Antibody variants against a DUF2384 domain-containing protein

The target is a DUF2384 domain-containing protein from Alphaproteobacteria.

Target sequence: MPHDPMPEDHASLAEPALRLFFKIATLWSMTEAEQFGALGISSQTTLQHWRTGRMYGFGEDQLQRVSYVLGIYKAINTLLPDPIRADQWIRRPNSAPLFRGRSAIDLIASGSLTDLAAVRHYLDAQLER

Starting antibody Fv, with heavy chain (HC) and light chain (LC) each numbered sequentially: VH: QVQLVQSGAEVKKPGASVKVSCKASGYTFDGYAMHWVRQAPGQRPEWMGWIGDDSGLTKYSQKFQDRVNLTRDTSASTVFMELINLRFEDTAIYYCIRLGDDGPWGQGTLVTVSS VL: EIVLTQSPLSLPVTLGQPASISCRSSQDLLDSDGNNYLNWFQQRPGQSPRRLIYKASNRDSGVPDRFSGSGSGTDFTLRISRVEAEDIGVYYCMQSLEFPFTFGQGTRLEIK

A model of the two together, with the target as the first chain:
């Protein structure tokens, strides 16, 4: 029997992390299409299974994406504790070079893990602590 | 090497306002924050507020919330600090600073409030 | 608001001897990312402050290695292994964990 290629601690982290993702999705009023892009999926059935805790199909890519979203949420709440200002910021067109007139949510939900990482790193630069 | 270059010293009367500029010298970057700190004679520095590269990202110290406004010139690497309703106790050197991996302070701008 | 308390407030030192400055925080400065958000600044007479140490123990670029920062949580120390004449000035700690960022009272370092 081959050794388990996925450590058990990754699996035990997945469900709590995804639960937090769905809480954030509600707070940010993310559409289903936006949730697809952020999670890197295209199946409504998969999304519904994950909402109910059925984790099949949830892999390392999804864990990394959720981790970036959680990190983005934490960074925004550090910078803008007011939820109204935070929500306005993530959907407002942004002329900074990373965004080129797009909003933060456009990148978060683009389907690109690279775009997720870029938003996370951009917010880290803003924190300058 | 980034340096922060501030506008020159100002003398103001009570009730007036002052606007201090801070330009990043050496390169222009979007995506970084600028903090403002003041230091009255003989006192510790006091943080006033912060502005990100996007004017929608601001935070002000509660003490200054009603009197300070931080803005950014989108065509340059320049940040402005405006303080209104000046009082004698606002006499201080005002600094812009960065706190990233390279954490420069501006040279400071002395604002003197005198009748 | 996080209060930083420095000690001593005045520190006379013999040239060439070590010096230590303490900074105590009213709250834990360790963030969930594993960093302690405590900074040290030096202000020489008539000059703007200069950052020496960030995140408790990281020396800023161009800062001599005789300066070191240590500590975690609520207790932090700046050490100078051999004080030189150019080290005269006031030293401040500053927390950058949460807004509003706050400074300690300062420690005036003097040569005996």
């Amino acid at each position: 029997m081959p050794h388990d290629p996925m450590p058990e601690d990754h699996a035990s982290l997945a469900e709590p992390a995804l639960r937090l993702f769905f809480k954030i999705a509600t707070l940010w009023s993310m559409t289903e299409a936006e949730q697809f892009g952020a999670l890197g999926i295209s199946s409504q059935t998969t999304l519904q299974h994950w909402r109910t805790g059925r984790m099949y199909g949830f892999g390392e890519d999804q864990l990394q994406r959720v981790s970036y979203v959680l990190g983005i949420y934490k960074a925004i709440n550090t910078l803008l504790p007011d939820p109204i200002r935070a929500d306005q910021w993530i959907r407002r067109p942004n002329s900074a070079p990373l965004f080129r007139g797009r909003s933060a949510i456009d990148l978060i939900a683009s389907g690109s893990l690279t775009d997720l990482a870029a938003v996370r790193h951009y917010l880290d630069a803003q924190l300058e602590r | 090497q980034v340096q922060l270059v501030q506008s020159g010293a100002e003398v103001k009367k009570p009730g007036a306002s002052v606007k201090v500029s801070c330009k990043a010298s050496g390169y222009t970057f979007d995506g970084y924050a600028m903090h403002w700190v003041r230091q009255a004679p003989g006192q510790r520095p006091e943080w006033m507020g912060w502005i990100g590269d996007d004017s929608g990202l601001t935070k002000y110290s509660q003490k200054f919330q009603d009197r300070v406004n931080l803005t950014r010139d989108t065509s340059a690497s320049t940040v402005f600090m405006e303080l209104i309703n000046l009082r004698f106790e606002d006499t201080a050197i005002y600094y812009c600073i960065r706190l990233g991996d390279d954490g420069p302070w501006g040279q400071g701008t002395l604002v003197t409030v005198s009748s | 608001e996080i209060v930083l308390t420095q000690s001593p407030l005045s520190l006379p030192v013999t040239l060439g001897q070590p010096a230590s400055i303490s900074c105590r925080s009213s709250q834990d400065l360790l963030d969930s990312d594993g960093n302690n958000y405590l900074n040290w600044f030096q202000q020489r007479p008539g000059q703007s402050p200069r950052r020496l140490i960030y995140k408790a123990s990281n020396r800023d670029s161009g800062v001599p290695d005789r300066f070191s920062g240590s500590g975690s949580g609520t207790d932090f120390t700046l050490r100078i292994s051999r004080v030189e004449a150019e080290d005269i000035g006031v030293y401040y700690c500053m927390q950058s964990l949460e807004f509003p960022f706050t400074f300690g009272q300062g420690t005036r370092l003097e040569i005996k």

Every structure and binding outcome here comes from prediction, not measurement.

1. HC Gly56, in CDR-H2, touches the target only through a backbone hydrogen bond to Arg85. In what direction, if any, would HC G56Y move predicted binding? Result: Upward, and the replacement is carried forward. Tyr56 keeps that bond, packs against target Leu80, Trp89 and Arg92, and hydrogen-bonds to Gln88 and the Arg85 backbone. The ring probably fills a surface that glycine leaves bare, while its hydroxyl suits the polar groups nearby.

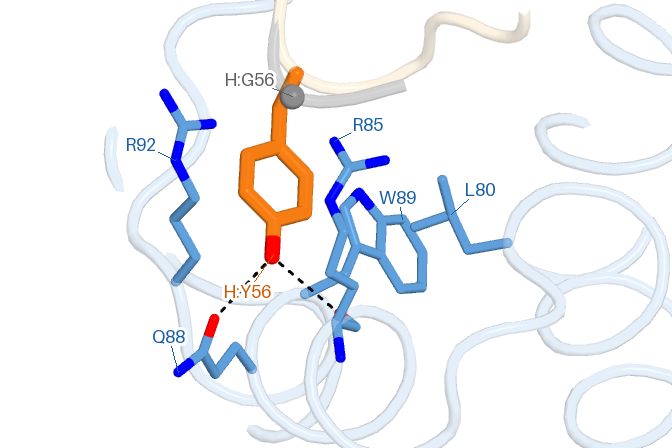
HC G56Y beside target Leu80, Arg85, Gln88, Trp89 and Arg92, with the old side chain gray, the new one orange and target residues blue. The close-ups each come from a single predicted structure, whose polar contacts are dashed; the text follows the consensus of the predictions, so the two can differ.

2. HC Leu99, in CDR-H3, lies against target Glu128 and bonds to it through the backbone. LC Tyr37, in CDR-L1, rests on target Arg129. Suppose someone swapped in HC L99T + LC Y37P. Would that be a predicted upgrade on the best design so far? Result: No, a large downgrade. No reliable binding arrangement emerges. Threonine offers less nonpolar surface, and proline removes the aromatic ring and constrains the backbone, so either could be responsible.

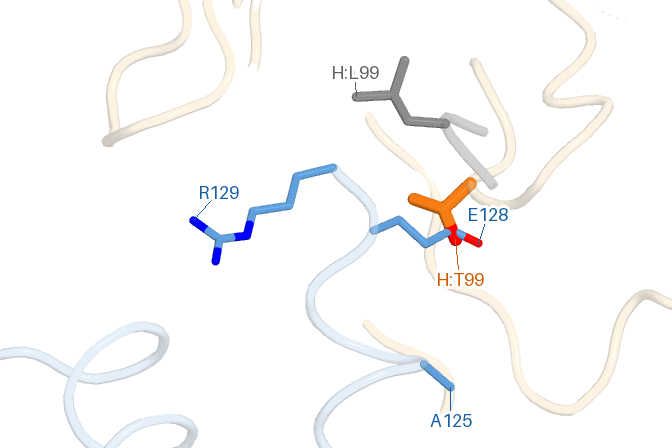
HC L99T laid onto the earlier design's pose, with target Ala125, Glu128 and Arg129.

3. HC Leu99 still meets target Glu128, and LC Asp31, in CDR-L1, forms salt bridges with target Lys74 and Arg129. How would you describe the predicted impact of HC L99G + LC D31S? Result: Strongly negative, most likely. The antibody's position on the target becomes uncertain. Losing leucine's packing and aspartate's charge plausibly loosens the hold on the target's tail, though their shares cannot be separated.

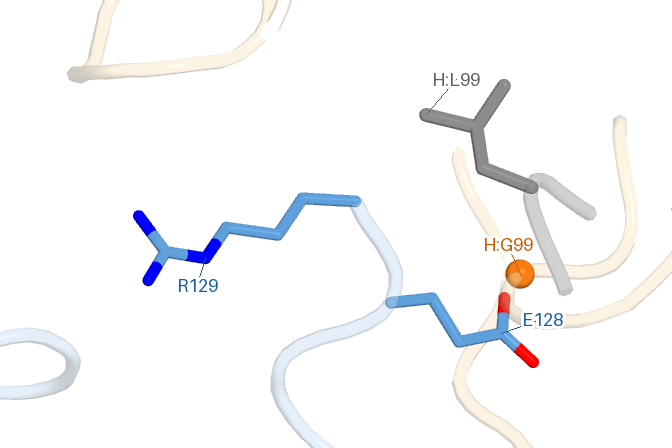
HC L99G laid onto the earlier design's pose, with target Glu128 and Arg129.

4. LC Tyr37 lays its ring against target Arg129. Is LC Y37D deleterious to predicted binding? Result: Yes, severely. No convincing complex forms in the model. Aspartate might seem a natural partner for arginine, but this result and the proline variant both suggest that Arg129 needs a broad aromatic face here.

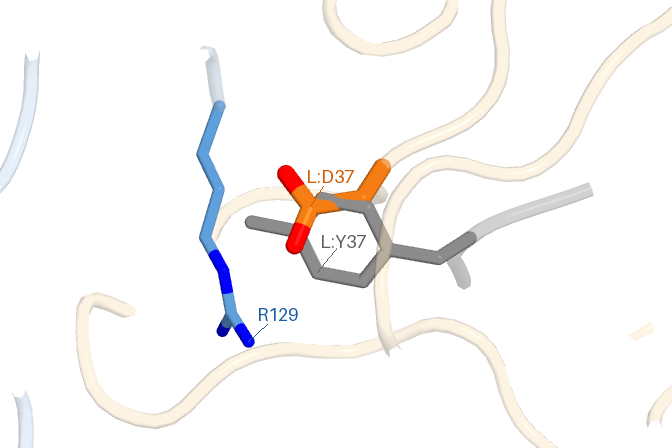
LC Y37D with target Arg129.

5. Neither HC Ser55, in CDR-H2, nor HC Asp101, in CDR-H3, makes lasting contact with the target. If HC S55D + D101K were adopted, would they be worth keeping? Result: Yes, predicted binding improves, and both stay. Asp55 remains out of steady contact, and Lys101 only grazes target Glu128. Elsewhere, the backbones of HC Gly31 and Thr58 gain bonds to target Gln126 and Arg85 respectively, and HC Asp54 packs against Asn94. HC Trp50 loses its contacts with target Gln126, and HC Arg98 its packing on Glu128. Removing a negative charge near Glu128 may help, but neither replacement can claim the gain alone.

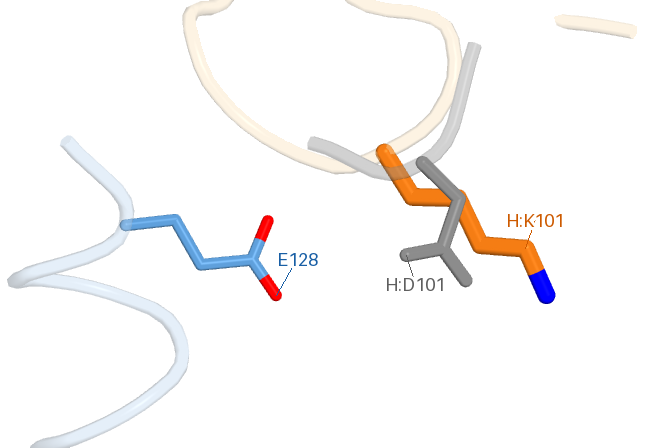
HC D101K with target Glu128.

6. HC Leu57, in CDR-H2, nestles against target Leu80 and Trp89. Which way, if any, would HC L57S move predicted binding from the best design so far? Result: Sharply downward. The model cannot settle on a bound arrangement. Small, polar serine presumably leaves this hydrophobic patch uncovered.

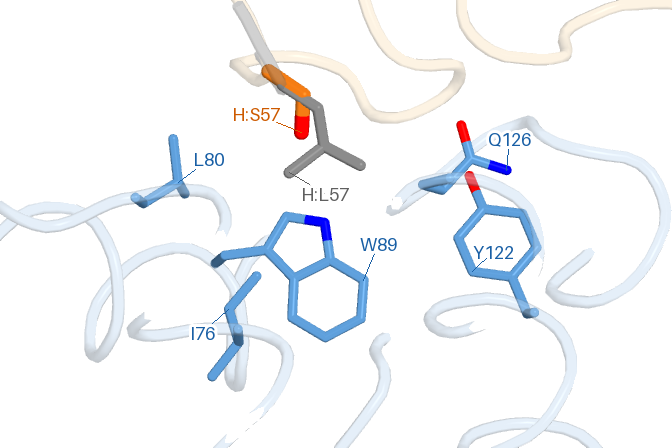
HC L57S laid onto the earlier design's pose, with target Ile76, Leu80, Trp89, Tyr122 and Gln126.

7. HC Lys101 just brushes target Glu128. Suppose someone swapped in HC K101Y. Would that be an upgrade? Result: No, the prediction is more of a wash, so lysine stays. Tyr101 makes equally slight contact, while HC Arg98 gains a salt bridge to Glu128. A positive charge at position 101 therefore seems unnecessary.

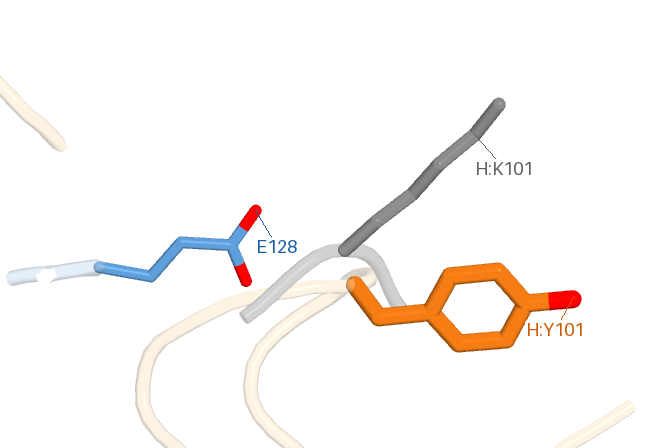
HC K101Y with target Glu128.

8. LC Phe99, in CDR-L3, sits against target Leu79. How would you describe the predicted impact of LC F99L? Result: Negative, most likely. Leu99 still reaches Leu79, and HC Lys59 gains contact with target Pro81. However, HC Asp54 loses its hold on target Asn94, and LC Phe101 leaves Arg129. The larger, flatter ring may help seat the whole antibody, although the local contact does not explain these distant losses.

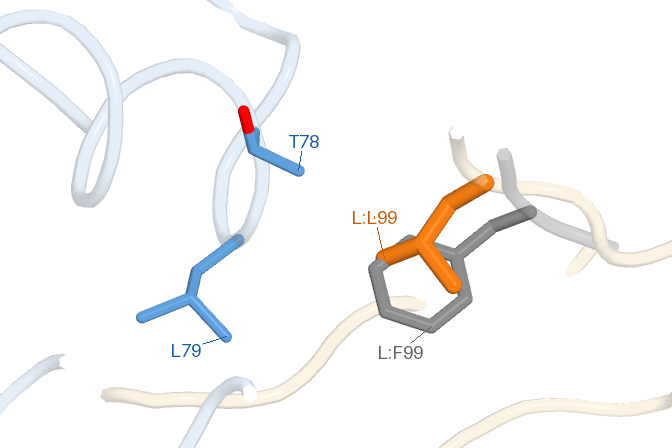
LC F99L with target Thr78 and Leu79.

9. LC Asp31 pairs with target Lys74 and Arg129, while LC Ser96, in CDR-L3, packs against Arg129 and hydrogen-bonds to it. Is LC D31L + S96A deleterious to predicted binding? Result: Yes, it falls below the best design so far. Leu31 has no salt bridges and hardly reaches Arg129, Ala96 retains only the packing, and LC Phe99 slips off target Leu79. Nonpolar side chains seem poorly suited to this charged corner, though either replacement could account for the decline.

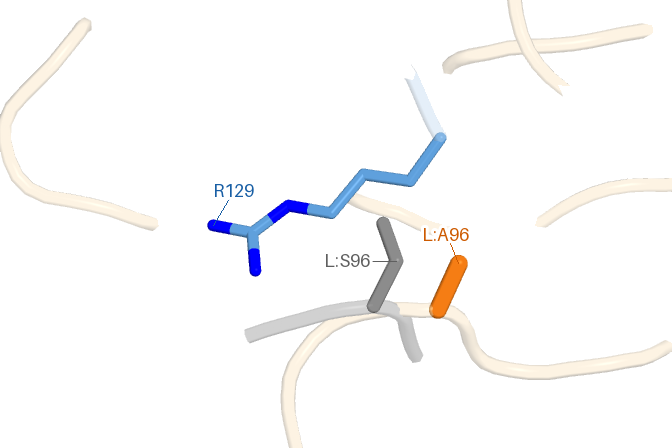
LC S96A with target Arg129.

10. HC Tyr56 covers target Leu80, Trp89 and Arg92 and hydrogen-bonds to Arg85 and Gln88. If HC Y56I were adopted, would it be worth keeping? Result: No, predicted binding declines. Ile56 preserves its own backbone bond to Arg85 and the packing on Trp89 and Arg92, but loses Leu80 and the other hydrogen bonds. Tyrosine's advantage over both glycine and isoleucine probably comes from its reach and polar tip.

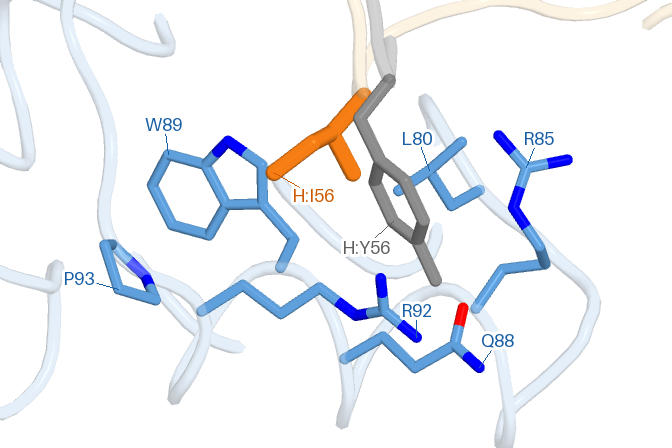
HC Y56I with target Leu80, Arg85, Gln88, Trp89, Arg92 and Pro93.

11. HC Gly31, in CDR-H1, hydrogen-bonds to target Gln126 through its backbone. In what direction, if any, would HC G31L move predicted binding? Result: Far downward. No dependable placement on the target is found. Leucine has the same backbone bonding groups, so crowding or a changed loop shape is the likelier cause.

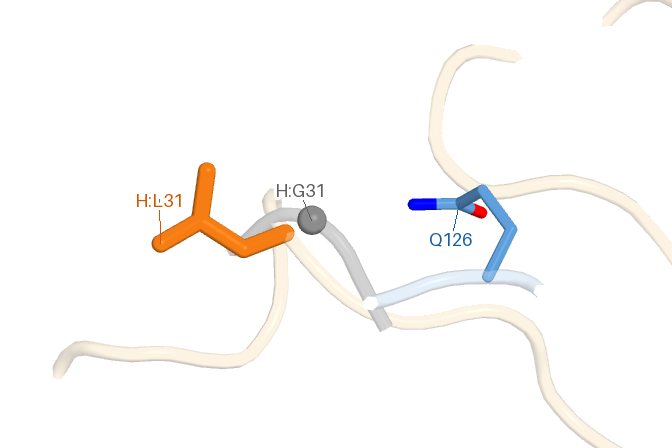
HC G31L laid onto the earlier design's pose, with target Gln126.

12. HC Asp53, in CDR-H2, packs against target Tyr122 and makes a backbone bond to Gln126, while HC Lys101 skims Glu128. Suppose someone swapped in HC D53R + K101D. Would that be a predicted upgrade? Result: No, a major downgrade. The bound arrangement becomes unreliable. Arginine may be too long for the space beside Tyr122, and Asp101 returns a negative charge near Glu128. Earlier designs dock with Asp101, which casts more suspicion on arginine without isolating it.

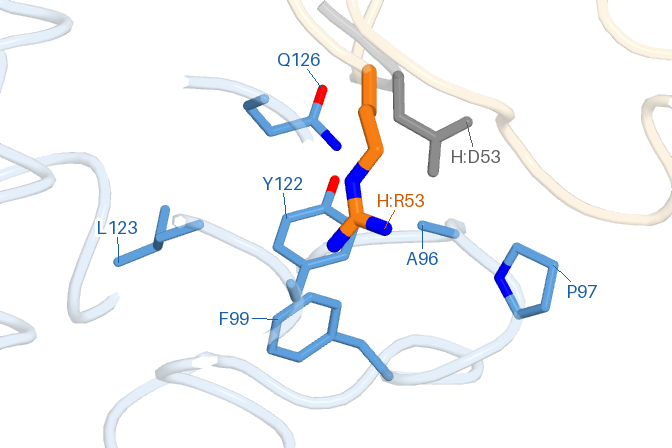
HC D53R laid onto the earlier design's pose, with target Ala96, Pro97, Phe99, Tyr122, Leu123 and Gln126.

13. HC Asp53 still meets target Tyr122 and Gln126, and HC Thr58, also in CDR-H2, bonds to target Arg85 through its backbone. How would you describe the predicted impact of HC D53A + T58I? Result: Positive, most likely, and both are carried forward. Ala53 keeps the old contacts and adds packing on Gln126, while Ile58 keeps the Arg85 bond. HC Asp54 gains a backbone bond to Tyr122, though HC Gly31 loses its bond to Gln126 and HC Tyr56 its bond to the Arg85 backbone. A small, uncharged residue at 53 may let the loop settle more snugly, but the credit belongs to the pair.

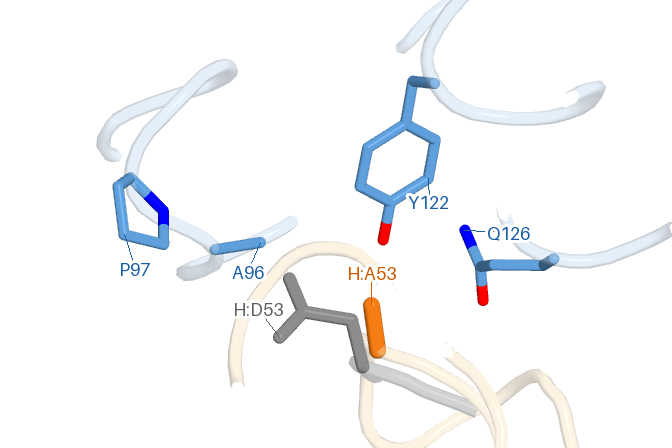
HC D53A with target Ala96, Pro97, Tyr122 and Gln126.

14. HC Gly52, in CDR-H2, makes only glancing contact with target Gln126. Is HC G52L deleterious to predicted binding? Result: Yes, it falls far below the best design so far. Leu52 packs against target Leu79 and Gln126, and HC Gly31 regains its Gln126 bond. Yet HC Ala53 loses its packing on Gln126, and HC Tyr56 its packing on Leu80 and Arg85. The added bulk seems to displace more valuable contacts.

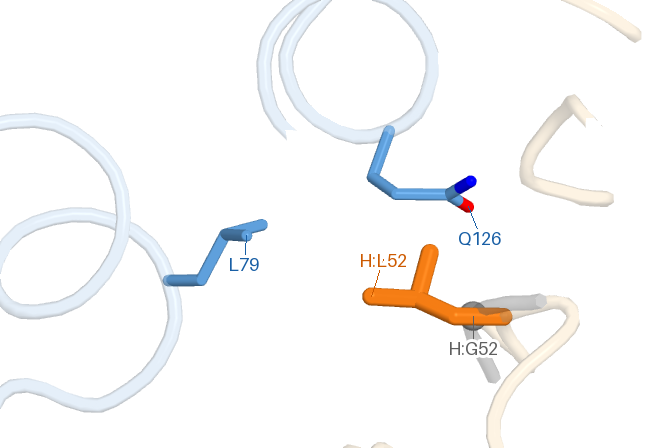
HC G52L with target Leu79 and Gln126.

The best design overall is variant 13, carrying HC D53A + S55D + G56Y + T58I + D101K and an unchanged LC. Its predicted binding is far better than the starting antibody's, and the modelled interface has moderate confidence.

Final sequence: VH: QVQLVQSGAEVKKPGASVKVSCKASGYTFDGYAMHWVRQAPGQRPEWMGWIGADDYLIKYSQKFQDRVNLTRDTSASTVFMELINLRFEDTAIYYCIRLGKDGPWGQGTLVTVSS VL: EIVLTQSPLSLPVTLGQPASISCRSSQDLLDSDGNNYLNWFQQRPGQSPRRLIYKASNRDSGVPDRFSGSGSGTDFTLRISRVEAEDIGVYYCMQSLEFPFTFGQGTRLEIK

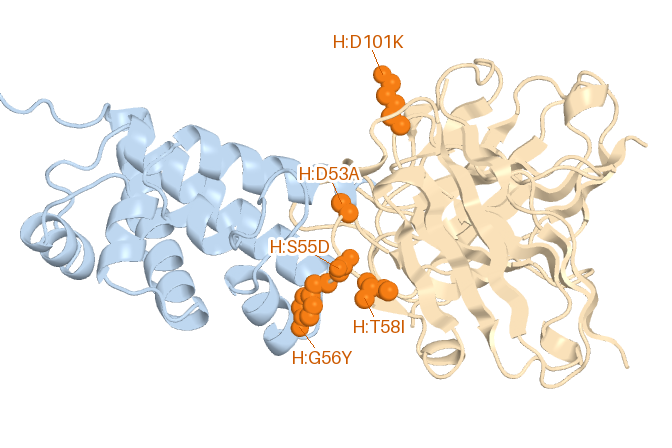
The whole final complex, with the target pale blue, the antibody pale orange and side chains that differ from the start as orange spheres.

What does this target want from a binder? The predictions favor hydrophobic cover for target Leu80 and Trp89, supplied by HC Leu57 and Tyr56, with the tyrosine also bonding to Gln88. Near target Tyr122 and Gln126 they favor small residues: glycine at HC 31 and 52 and, with less certainty, alanine at HC 53. HC Asp54 adds hydrogen bonds to target Trp89, Asn94 and Tyr122.

On the LC, the predictions favor aromatic rings, Tyr37 against target Arg129 and Phe99 against Leu79. Charged LC Asp31 and polar LC Ser96 beside Arg129 look worth retaining, as does HC Leu99, though these are changed only in combinations. HC 101 accepts lysine or tyrosine about equally. The changes to avoid are those that crowd the glycine positions, shrink the hydrophobic and aromatic anchors, or strip the polar partners from Arg129.